# Mutating an antibody Fv against an eL8/eL30-family protein

The starting design was an antibody Fv whose heavy and light variable domains both rested on the target, a ribosomal protein eL8/eL30/eS12/Gadd45 domain-containing protein from the TACK group. All structures and binding effects described here were computed, not measured.

Target sequence: MKILNKSQIEGFLSQVVKKGKIIYGTNEVLEELKGSKAVIVSQSIKPNVRQKLYRDCKKNSIPIIEYDGSSIELGRAIGKNFRISVLSIKSTGGYDLKEILPEVKS

Starting design: VH: QVQLVQSGAEVKKPGASVKVSCKASGYNFLDYSIHWVRQAPGQGLEWMGYIDIEDGDAEYNQKFKDRVTMTRDTSTSTVYMELSSLRSEDTAVYYCARAVNLGLTFDYWGQGTLVTVSS VL: DVVMTQSPLSLPVTLGQPASISCRSSQSVEFYYGTAYLHWFQQRPGQSPRRLIYKASNRASGVPDRFSGSGSGTDFTLKISRVEAEDVGVYYCSQGLYYPPTFGGGTKVEIK

Folding the sequences together gives this model.
Amino acid sequence: MKILNKSQIEGFLSQVVKKGKIIYGTNEVLEELKGSKAVIVSQSIKPNVRQKLYRDCKKNSIPIIEYDGSSIELGRAIGKNFRISVLSIKSTGGYDLKEILPEVKS
Amino acid sequence: QVQLVQSGAEVKKPGASVKVSCKASGYNFLDYSIHWVRQAPGQGLEWMGYIDIEDGDAEYNQKFKDRVTMTRDTSTSTVYMELSSLRSEDTAVYYCARAVNLGLTFDYWGQGTLVTVSS
Amino acid sequence: DVVMTQSPLSLPVTLGQPASISCRSSQSVEFYYGTAYLHWFQQRPGQSPRRLIYKASNRASGVPDRFSGSGSGTDFTLKISRVEAEDVGVYYCSQGLYYPPTFGGGTKVEIK
Repeated sequence: MKILNKSQIEGFLSQVVKKGKIIYGTNEVLEELKGSKAVIVSQSIKPNVRQKLYRDCKKNSIPIIEYDGSSIELGRAIGKNFRISVLSIKSTGGYDLKEILPEVKS
Repeated sequence: QVQLVQSGAEVKKPGASVKVSCKASGYNFLDYSIHWVRQAPGQGLEWMGYIDIEDGDAEYNQKFKDRVTMTRDTSTSTVYMELSSLRSEDTAVYYCARAVNLGLTFDYWGQGTLVTVSS
Repeated sequence: DVVMTQSPLSLPVTLGQPASISCRSSQSVEFYYGTAYLHWFQQRPGQSPRRLIYKASNRASGVPDRFSGSGSGTDFTLKISRVEAEDVGVYYCSQGLYYPPTFGGGTKVEIK
């Protein structure tokens, strides 16, 4: 089982920002959820937003990655100076997503 | 070090309101929400609601939605919970707690505020 | 709402002996990848609750290693490998997968 820390997720995001495609923001992510490769969620997400997001991701078989940092830290990880509570990876730009996904419990 | 310091005990009559404060220190106040949990004497823990500190939005347990209001003052790092139309069954210790919302877990708790409602 | 049922309600224990507390949820509190949003809190007499275990098996900072959590799905256990006098109090489980979060009814641990 691979367990990624905060820095490993940040390192992955710095690469995806350069060569991939990221959508951020609750409404934006939910509106374009289909086709997402994974969704990254910060510790600061509002509980009712988290509930809706988790339900919709499960329905669409989209992996969720829990980021162990605040929304301001997640924003910084993709080069923004504002809070981002949730983002979606639409394209990795060639990076292997499996390296940051939690293992499925067997 | 994280601290949540609550206002002192209150004695109220039925029909009155109470407003409990919770002052946060030792962390970035805007980065976490504050939840309120109460405990009637000899009873378990009952979640009442939360407030998002950044935008001031609050969500309440359906049981309390018509009687509870949560607010915050970012300039003093303080949250408030007001419960109106008090009844004797509202006699409880009221806790504020800092939450990690992703897992809905409460990592630091205030010392509690006893509110006694008696005729 | 998800109902959390603890057993036993009262647990008299002998100092130095193990103790085990059960928590059962009315529906699974696991999500993708088997992450369980099940947490344990300790409330010593006259004190606020303190977090012991989060996400079923992770000890909170400063919690002694005699405390451990395990379980999956709907069935979870808190174990104290060797009960000490300071472990007296009430233990609560909670779930955080479904909104609203809910607590078990508590298990009172006493020294007999």

Residues are numbered sequentially along each chain, not by an antibody numbering scheme. Binder residues are labelled heavy or light.

The heavy CDR-H3 loop lay at the centre of the interface. Heavy Asn101 and Leu102 formed backbone hydrogen bonds with target Gln43, and the leucine reached across to target Val41, Arg50 and Glu66. Acidic residues in CDR-H1 and CDR-H2 paired with target Lys46 and Arg83. The light chain laid aromatic side chains against the target helix bearing Tyr54 and Lys58, and against nearby Pro63 and Ile64. This design was the first reference, the best design so far against which a trial was compared.

## Trial 1: heavy Leu102Asp

If tested, heavy Leu102Asp would be expected to come out behind the reference. The leucine had packed against target Val41, Gln43, Arg50 and Glu66, while its backbone bonded to Gln43 and Arg50. Aspartate lost these contacts and put a negative charge close to target Glu66. Repulsion between the carboxylates, together with the cost of taking a charge out of water, probably explained the decline.

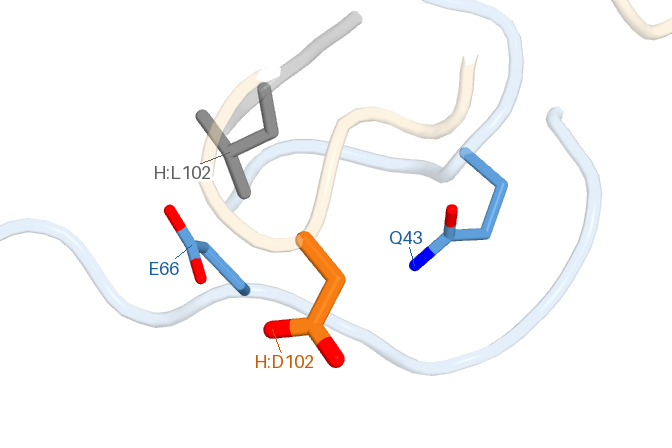
Heavy Leu102Asp near target Gln43 and Glu66, with the old binder laid onto the new pose, the old side chain in gray, the new one in orange and target residues in blue. Throughout, dashed lines are the polar contacts of just the one model drawn; the discussion ignores those that don't recur across predictions.

## Trial 2: heavy Asn101Tyr

The heavy Asn101Tyr variant showed much poorer predicted binding. Besides its main-chain bond to target Gln43, the asparagine had hydrogen-bonded to the backbone of target Ile45 and rested on Pro47. The variant could not be placed reliably on the target, so its contacts were unknown. A tyrosine ring was unlikely to reproduce the close fit of a short amide against the target backbone.

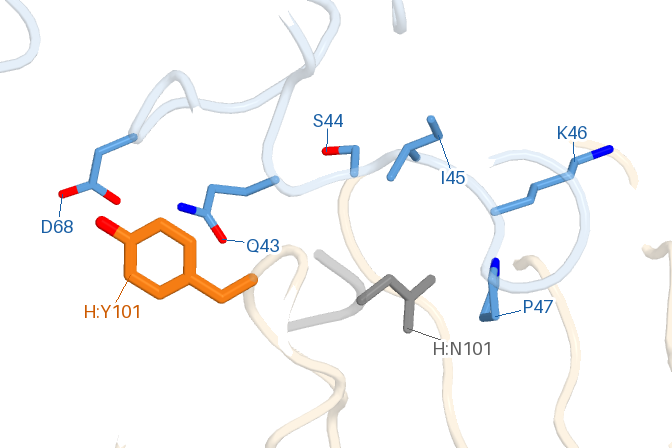
Heavy Asn101Tyr laid onto the earlier design's pose, beside target residues Gln43 to Pro47 and Asp68.

## Trial 3: heavy Asn101Gly

For heavy Asn101Gly, the model expected binding to fall sharply. Again no dependable pose emerged. Glycine cannot crowd a site, so excess bulk could not explain both substitutions. More likely, the asparagine side chain itself was needed to engage target Ile45 and hold the CDR-H3 loop in shape.

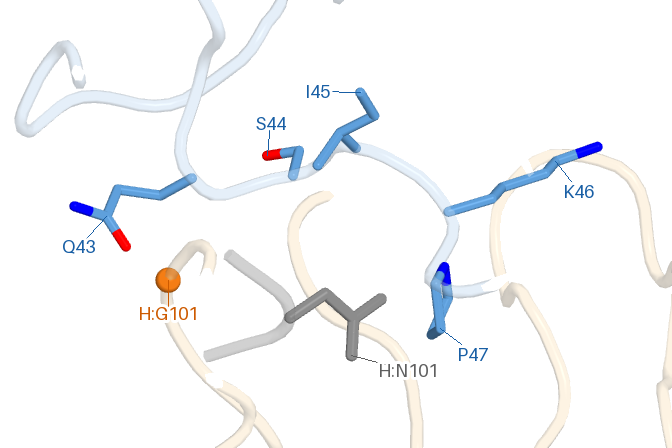
Heavy Asn101Gly laid onto the earlier design's pose, beside target residues Gln43 to Pro47.

## Trial 4: light Tyr37Glu

Benchmarked against the reference, light Tyr37Glu ranked lower for predicted binding. This CDR-L1 tyrosine had hydrogen-bonded to target Tyr54 and Glu66 and packed on Tyr54. Glutamate exchanged those contacts for a salt bridge with target Arg50, but it also sat near Glu66, and CDR-H3 lost backbone bonds to target Gln43 and Arg50. As in trial 1, an acid beside Glu66 appeared costly, even with a new salt bridge to offset it.

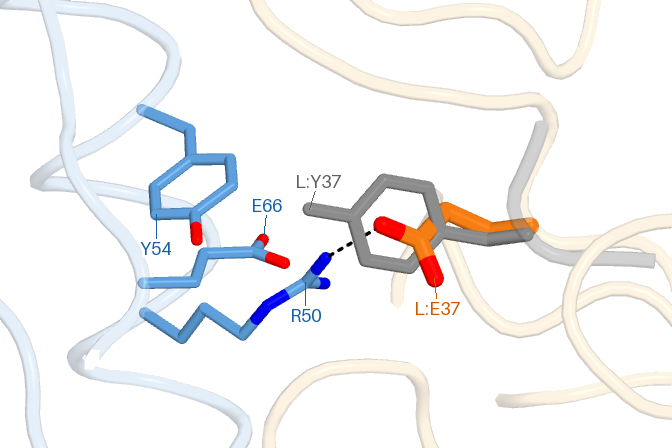
Light Tyr37Glu with target Arg50, Tyr54 and Glu66.

## Trial 5: heavy Asp55Glu

When heavy Asp55Glu was assessed, the binder was predicted to underperform the reference. Both the old and the new CDR-H2 side chain formed a salt bridge with target Lys46, so the contacts did not explain the result. Conserving charge was not enough to make the mutation harmless.

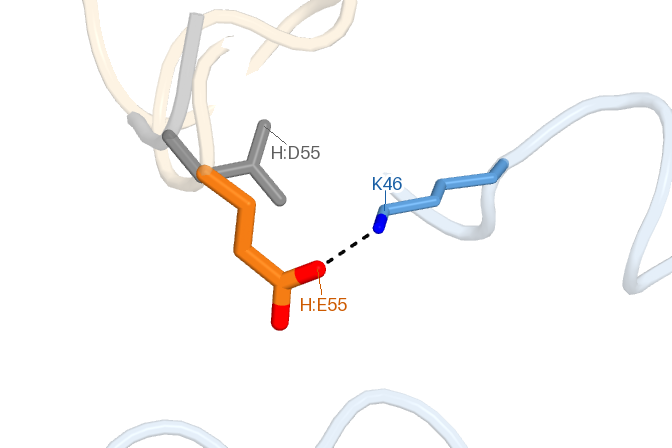
Heavy Asp55Glu with target Lys46.

## Trial 6: heavy Asp31Gln

Heavy Asp31Gln gave a binder predicted to be looser than the reference. The CDR-H1 aspartate had formed a salt bridge with target Arg83, bonded through its backbone to Ser44 and touched Ser70. Glutamine kept only the Ser70 contact, and heavy Asn101 lost its main-chain bond to target Gln43. A neutral amide cannot balance an arginine's charge, which suggested that an acid suited this part of the surface.

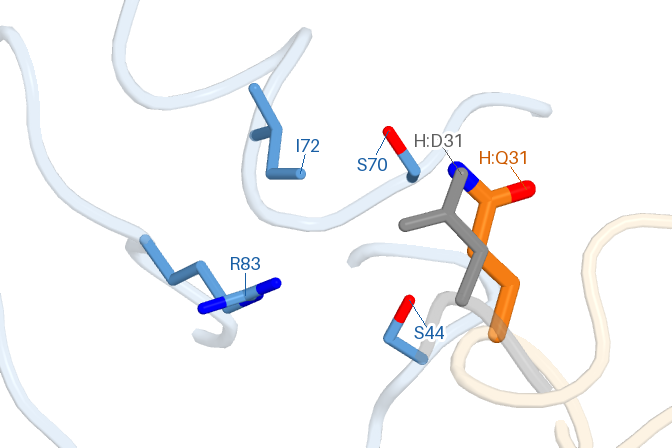
Heavy Asp31Gln with target Ser44, Ser70, Ile72 and Arg83.

## Trial 7: heavy Asn101Lys

In a test, heavy Asn101Lys would be expected to finish far behind the reference. No trustworthy complex was obtained. Lysine can donate hydrogen bonds, but it is long, flexible and charged. Taken with tyrosine and glycine, it suggested that the site along target Ile45 required the particular reach and geometry of asparagine.

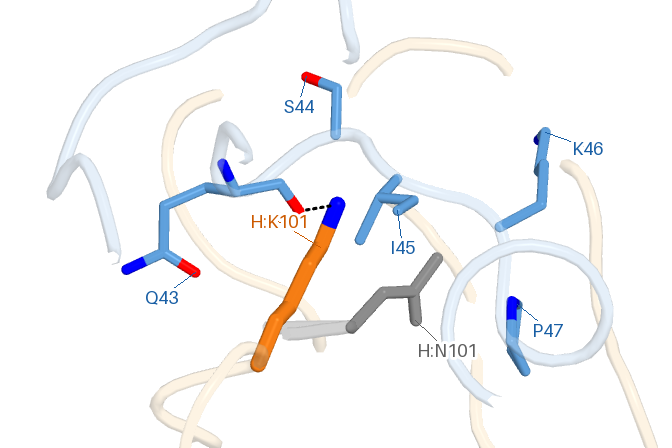
Heavy Asn101Lys with target residues Gln43 to Pro47.

## Trial 8: heavy Gly103Glu/light Lys55Ile/light Gly96Ile

The heavy Gly103Glu/light Lys55Ile/light Gly96Ile variant showed far weaker predicted binding. In the reference, heavy Gly103 had only grazed target Arg50, light Gly96 had bonded to that arginine through its backbone, and light Lys55 had formed a salt bridge with target Glu66. The variant's pose was too uncertain to interpret. The lost charge pair, the added acid and the bulk near Arg50 were all plausible causes, and this trial could not separate them.

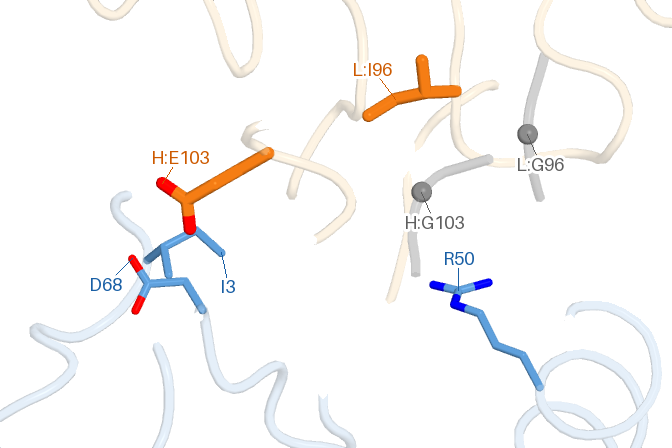
Light Gly96Ile and heavy Gly103Glu with target Ile3, Arg50 and Asp68.

## Trial 9: light Phe31Val

With light Phe31Val, the model expected binding to drop. The CDR-L1 phenylalanine had spanned target Tyr54, Lys58 and Ile64. Valine still touched Tyr54 and Ile64 but no longer reached Lys58. Although light Glu30 gained a backbone bond to that lysine, CDR-H3 lost some of its hold on target Gln43 and Arg50. The broad ring probably covered this patch better than a small branched side chain could.

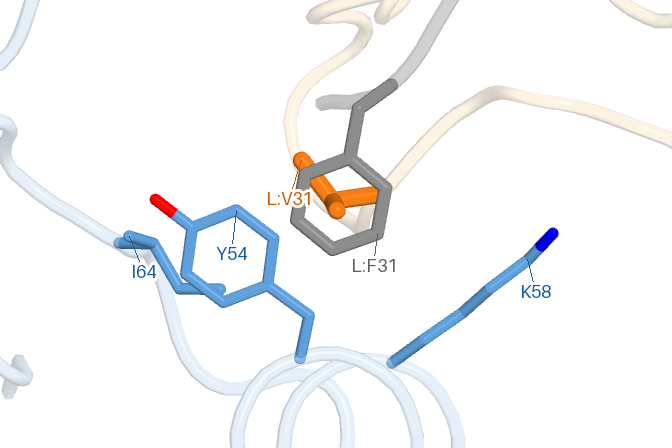
Light Phe31Val with target Tyr54, Lys58 and Ile64.

## Trial 10: heavy Leu102Thr

Set against the reference, heavy Leu102Thr ranked far higher for predicted binding. Threonine kept the packing on target Val41 and Glu66 and the backbone bond to Arg50, while giving up some of leucine's other contacts. Around it, heavy Tyr32 gained a hydrogen bond to target Gln43, heavy Asn101 packed on Ile45 and heavy Glu59 packed on Asn48. Light Tyr37 lost touch with target Tyr54.

A smaller side chain may have let the heavy chain settle more favorably on this partly polar surface. Aspartate was also small, but threonine brought no charge toward target Glu66 and offered a methyl group for packing. The mutation was carried forward, and this variant became the reference.

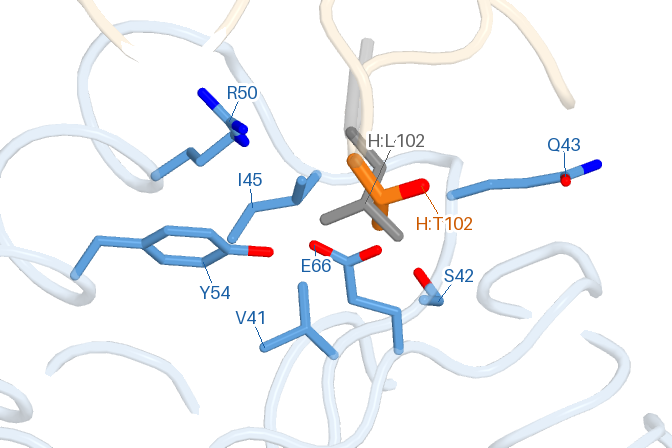
Heavy Leu102Thr with target Val41, Ser42, Gln43, Ile45, Arg50, Tyr54 and Glu66.

## Trial 11: heavy Tyr32Arg

On assessment, heavy Tyr32Arg was predicted to perform much like the reference. Arginine packed on target Gln43 where tyrosine had hydrogen-bonded to it. Heavy Thr102 gained hydrogen bonds to Gln43, but heavy Glu59 lost its bond to target Asn48 and heavy Leu104 lost its packing on Arg50. The gains and losses seemed to cancel, and the reference was retained.

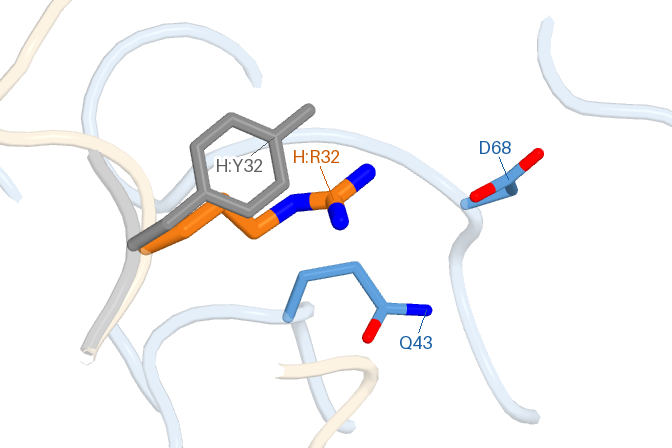
Heavy Tyr32Arg with target Gln43 and Asp68.

## Trial 12: heavy Asp31Leu/heavy Val100His/light Leu97Ala

Heavy Asp31Leu/heavy Val100His/light Leu97Ala was computed to bind more loosely than the reference. Heavy Leu31 stayed on target Ser70 but could not pair with Arg83, which instead formed salt bridges with heavy Asp52 and Asp55. Heavy His100 traded valine's packing on target Gln43 for a hydrogen bond to Asp68, and light Ala97 preserved the backbone bond to target Arg50. Heavy Tyr50 and Glu59 lost their hydrogen bonds to target Asn48. The result agreed with trial 6 on the value of heavy Asp31, although no single mutation could be blamed.

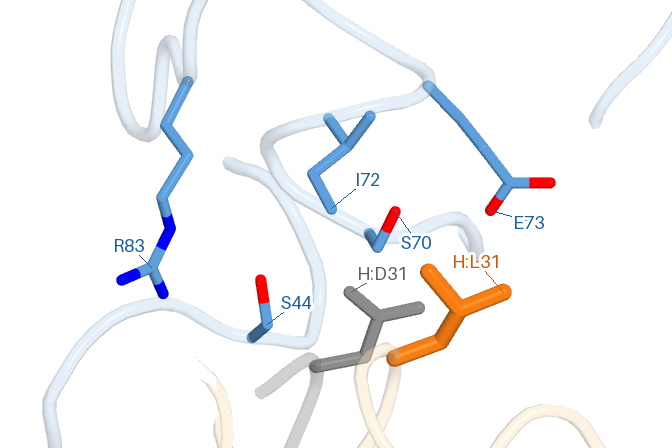
Heavy Asp31Leu with target Ser44, Ser70, Ile72, Glu73 and Arg83.

## Trial 13: heavy Glu54Phe/Asn101Val/Thr102Phe

Put to a test, heavy Glu54Phe/Asn101Val/Thr102Phe would be expected to trail the reference by a wide margin. Heavy Phe54 packed on target Arg83, as glutamate had. Heavy Val101 stayed against target Ile45 but lost the hydrogen bond to its backbone. Heavy Phe102 spread over target Val41, Ser42, Gln43, Glu66 and Tyr67, yet lost the backbone bond to Arg50. Wider packing apparently did not repay the lost polar contacts. This fitted the earlier results at heavy positions 101 and 102, without isolating either.

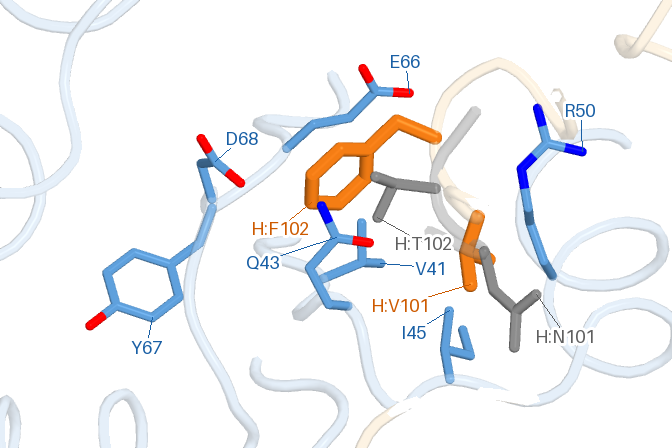
Heavy Thr102Phe and Asn101Val with target Val41, Gln43, Ile45, Arg50, Glu66, Tyr67 and Asp68.

## Trial 14: light Gly96Thr

The light Gly96Thr variant showed much poorer predicted binding. The CDR-L3 glycine had offered its backbone to target Arg50, and with threonine in its place no reliable pose was found. A branched side chain may have crowded the arginine or altered the loop's conformation. The isoleucine at this position in trial 8 could have acted similarly.

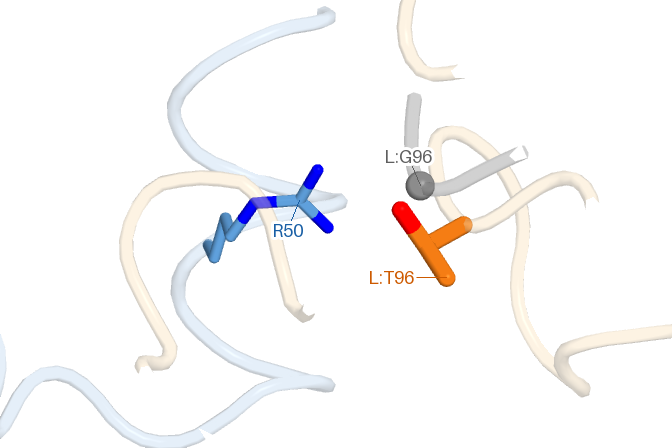
Light Gly96Thr with target Arg50.

## Trial 15: heavy Tyr32Val/heavy Glu59Gln/light Tyr99Phe

For heavy Tyr32Val/heavy Glu59Gln/light Tyr99Phe, the model expected binding to fall. Heavy Val32 lost tyrosine's hydrogen bond to target Gln43 and made no consistent contact. Heavy Gln59 still touched target Asn48 but no longer hydrogen-bonded to it. Light Phe99 kept the packing on target Pro47 and Gln51, adding contact with Asn48 and a backbone bond to Gln51. The lost heavy-chain hydrogen bonds were the likelier cause, though the mutations were not examined singly.

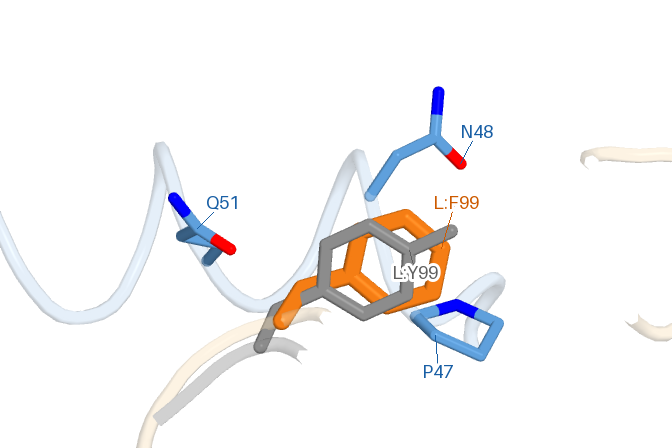
Light Tyr99Phe with target Pro47, Asn48 and Gln51.

## Trial 16: light Tyr32Gln

Compared with the reference, light Tyr32Gln ranked higher for predicted binding. This CDR-L1 tyrosine had been resting on target Lys58. Glutamine instead hydrogen-bonded to the backbone of target Ile62 and Ile64 and packed on Pro63 between them. An amide can both donate and accept hydrogen bonds, which suits exposed main chain, and this probably outweighed the loss of heavy Asp31's backbone bond to target Ser44. The variant became the reference, carrying light Gln32 alongside heavy Thr102.

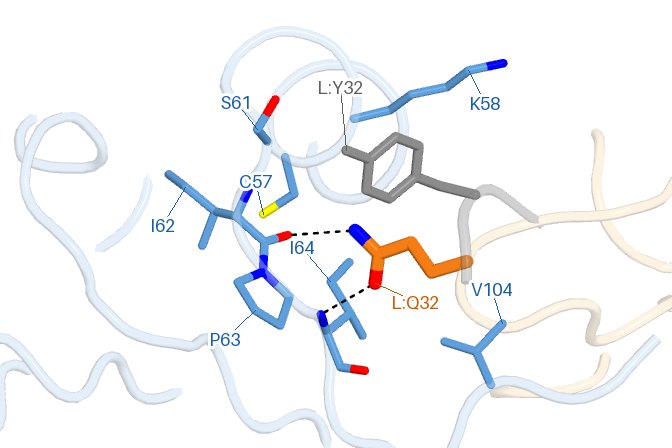
Light Tyr32Gln with target Cys57, Lys58, Ser61 to Ile64 and Val104.

## Trial 17: heavy Tyr32Arg/heavy Gly103Gln/light Glu30Leu

Once assessed, heavy Tyr32Arg/heavy Gly103Gln/light Glu30Leu was predicted to outperform the reference. Heavy Arg32 reproduced tyrosine's hydrogen bond and packing with target Gln43. Heavy Gln103 hydrogen-bonded to target Glu66, whereas glycine had only skimmed Arg50. Light Leu30 made a backbone bond to target Lys58, where glutamate had held no lasting contact. Heavy Thr102 gained contacts with target Ser42 and Tyr54 while losing its packing on Gln43, and light Tyr37 packed on Tyr54 again.

Because heavy Tyr32Arg alone had made little difference on an earlier reference, the gain more plausibly involved the other mutations, but neither was isolated. All three were carried forward.

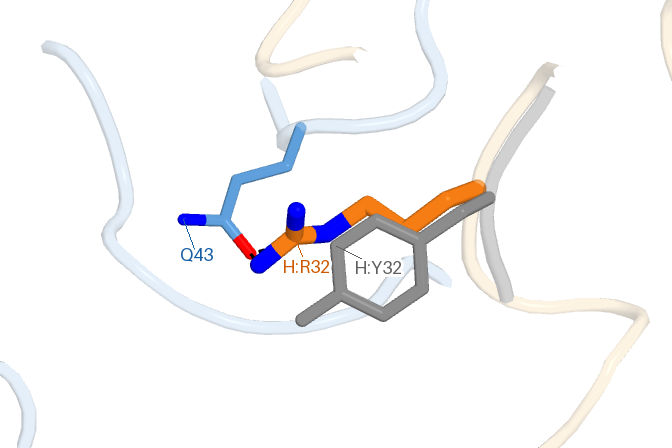
Heavy Tyr32Arg with target Gln43.

## The resulting design

The best design overall combined heavy Tyr32Arg/Leu102Thr/Gly103Gln with light Glu30Leu/Tyr32Gln. Its predicted binding was far better than that of the starting design, and its interface was modelled with confidence.

Final design: VH: QVQLVQSGAEVKKPGASVKVSCKASGYNFLDRSIHWVRQAPGQGLEWMGYIDIEDGDAEYNQKFKDRVTMTRDTSTSTVYMELSSLRSEDTAVYYCARAVNTQLTFDYWGQGTLVTVSS VL: DVVMTQSPLSLPVTLGQPASISCRSSQSVLFQYGTAYLHWFQQRPGQSPRRLIYKASNRASGVPDRFSGSGSGTDFTLKISRVEAEDVGVYYCSQGLYYPPTFGGGTKVEIK

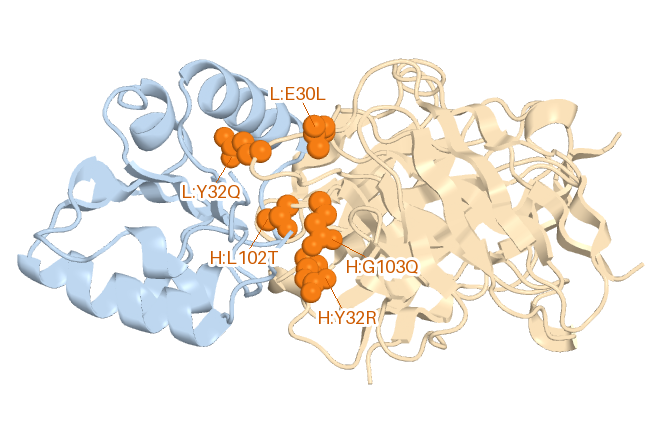
The whole final complex, with the target in pale blue, the binder in pale orange and the side chains that differ from the start as orange spheres.

## What the target wants from a binder

At the centre, the predictions favored a close polar fit to the target segment from Val41 to Arg50. Heavy position 101 called for asparagine, and heavy 102 for a small, uncharged threonine. Light 96 was best left as glycine, with its backbone available to target Arg50. Target Glu66 was well served by hydrogen-bond donors and positive charge, supplied by light Tyr37, light Lys55 and heavy Gln103, though their separate contributions were less certain.

Around this core, the predictions favored aspartate at heavy 31 and 55, facing target Arg83 and Lys46 respectively. They also favored an aromatic ring at light 31 over target Tyr54, Lys58 and Ile64, and an amide at light 32 against the backbone flanking target Pro63. Either tyrosine or arginine served at heavy 32 beside target Gln43.

The changes to avoid, on these predictions, were acids near target Glu66, replacement of heavy Asn101, branched side chains at light 96, and extra hydrophobic packing bought at the expense of the central hydrogen bonds.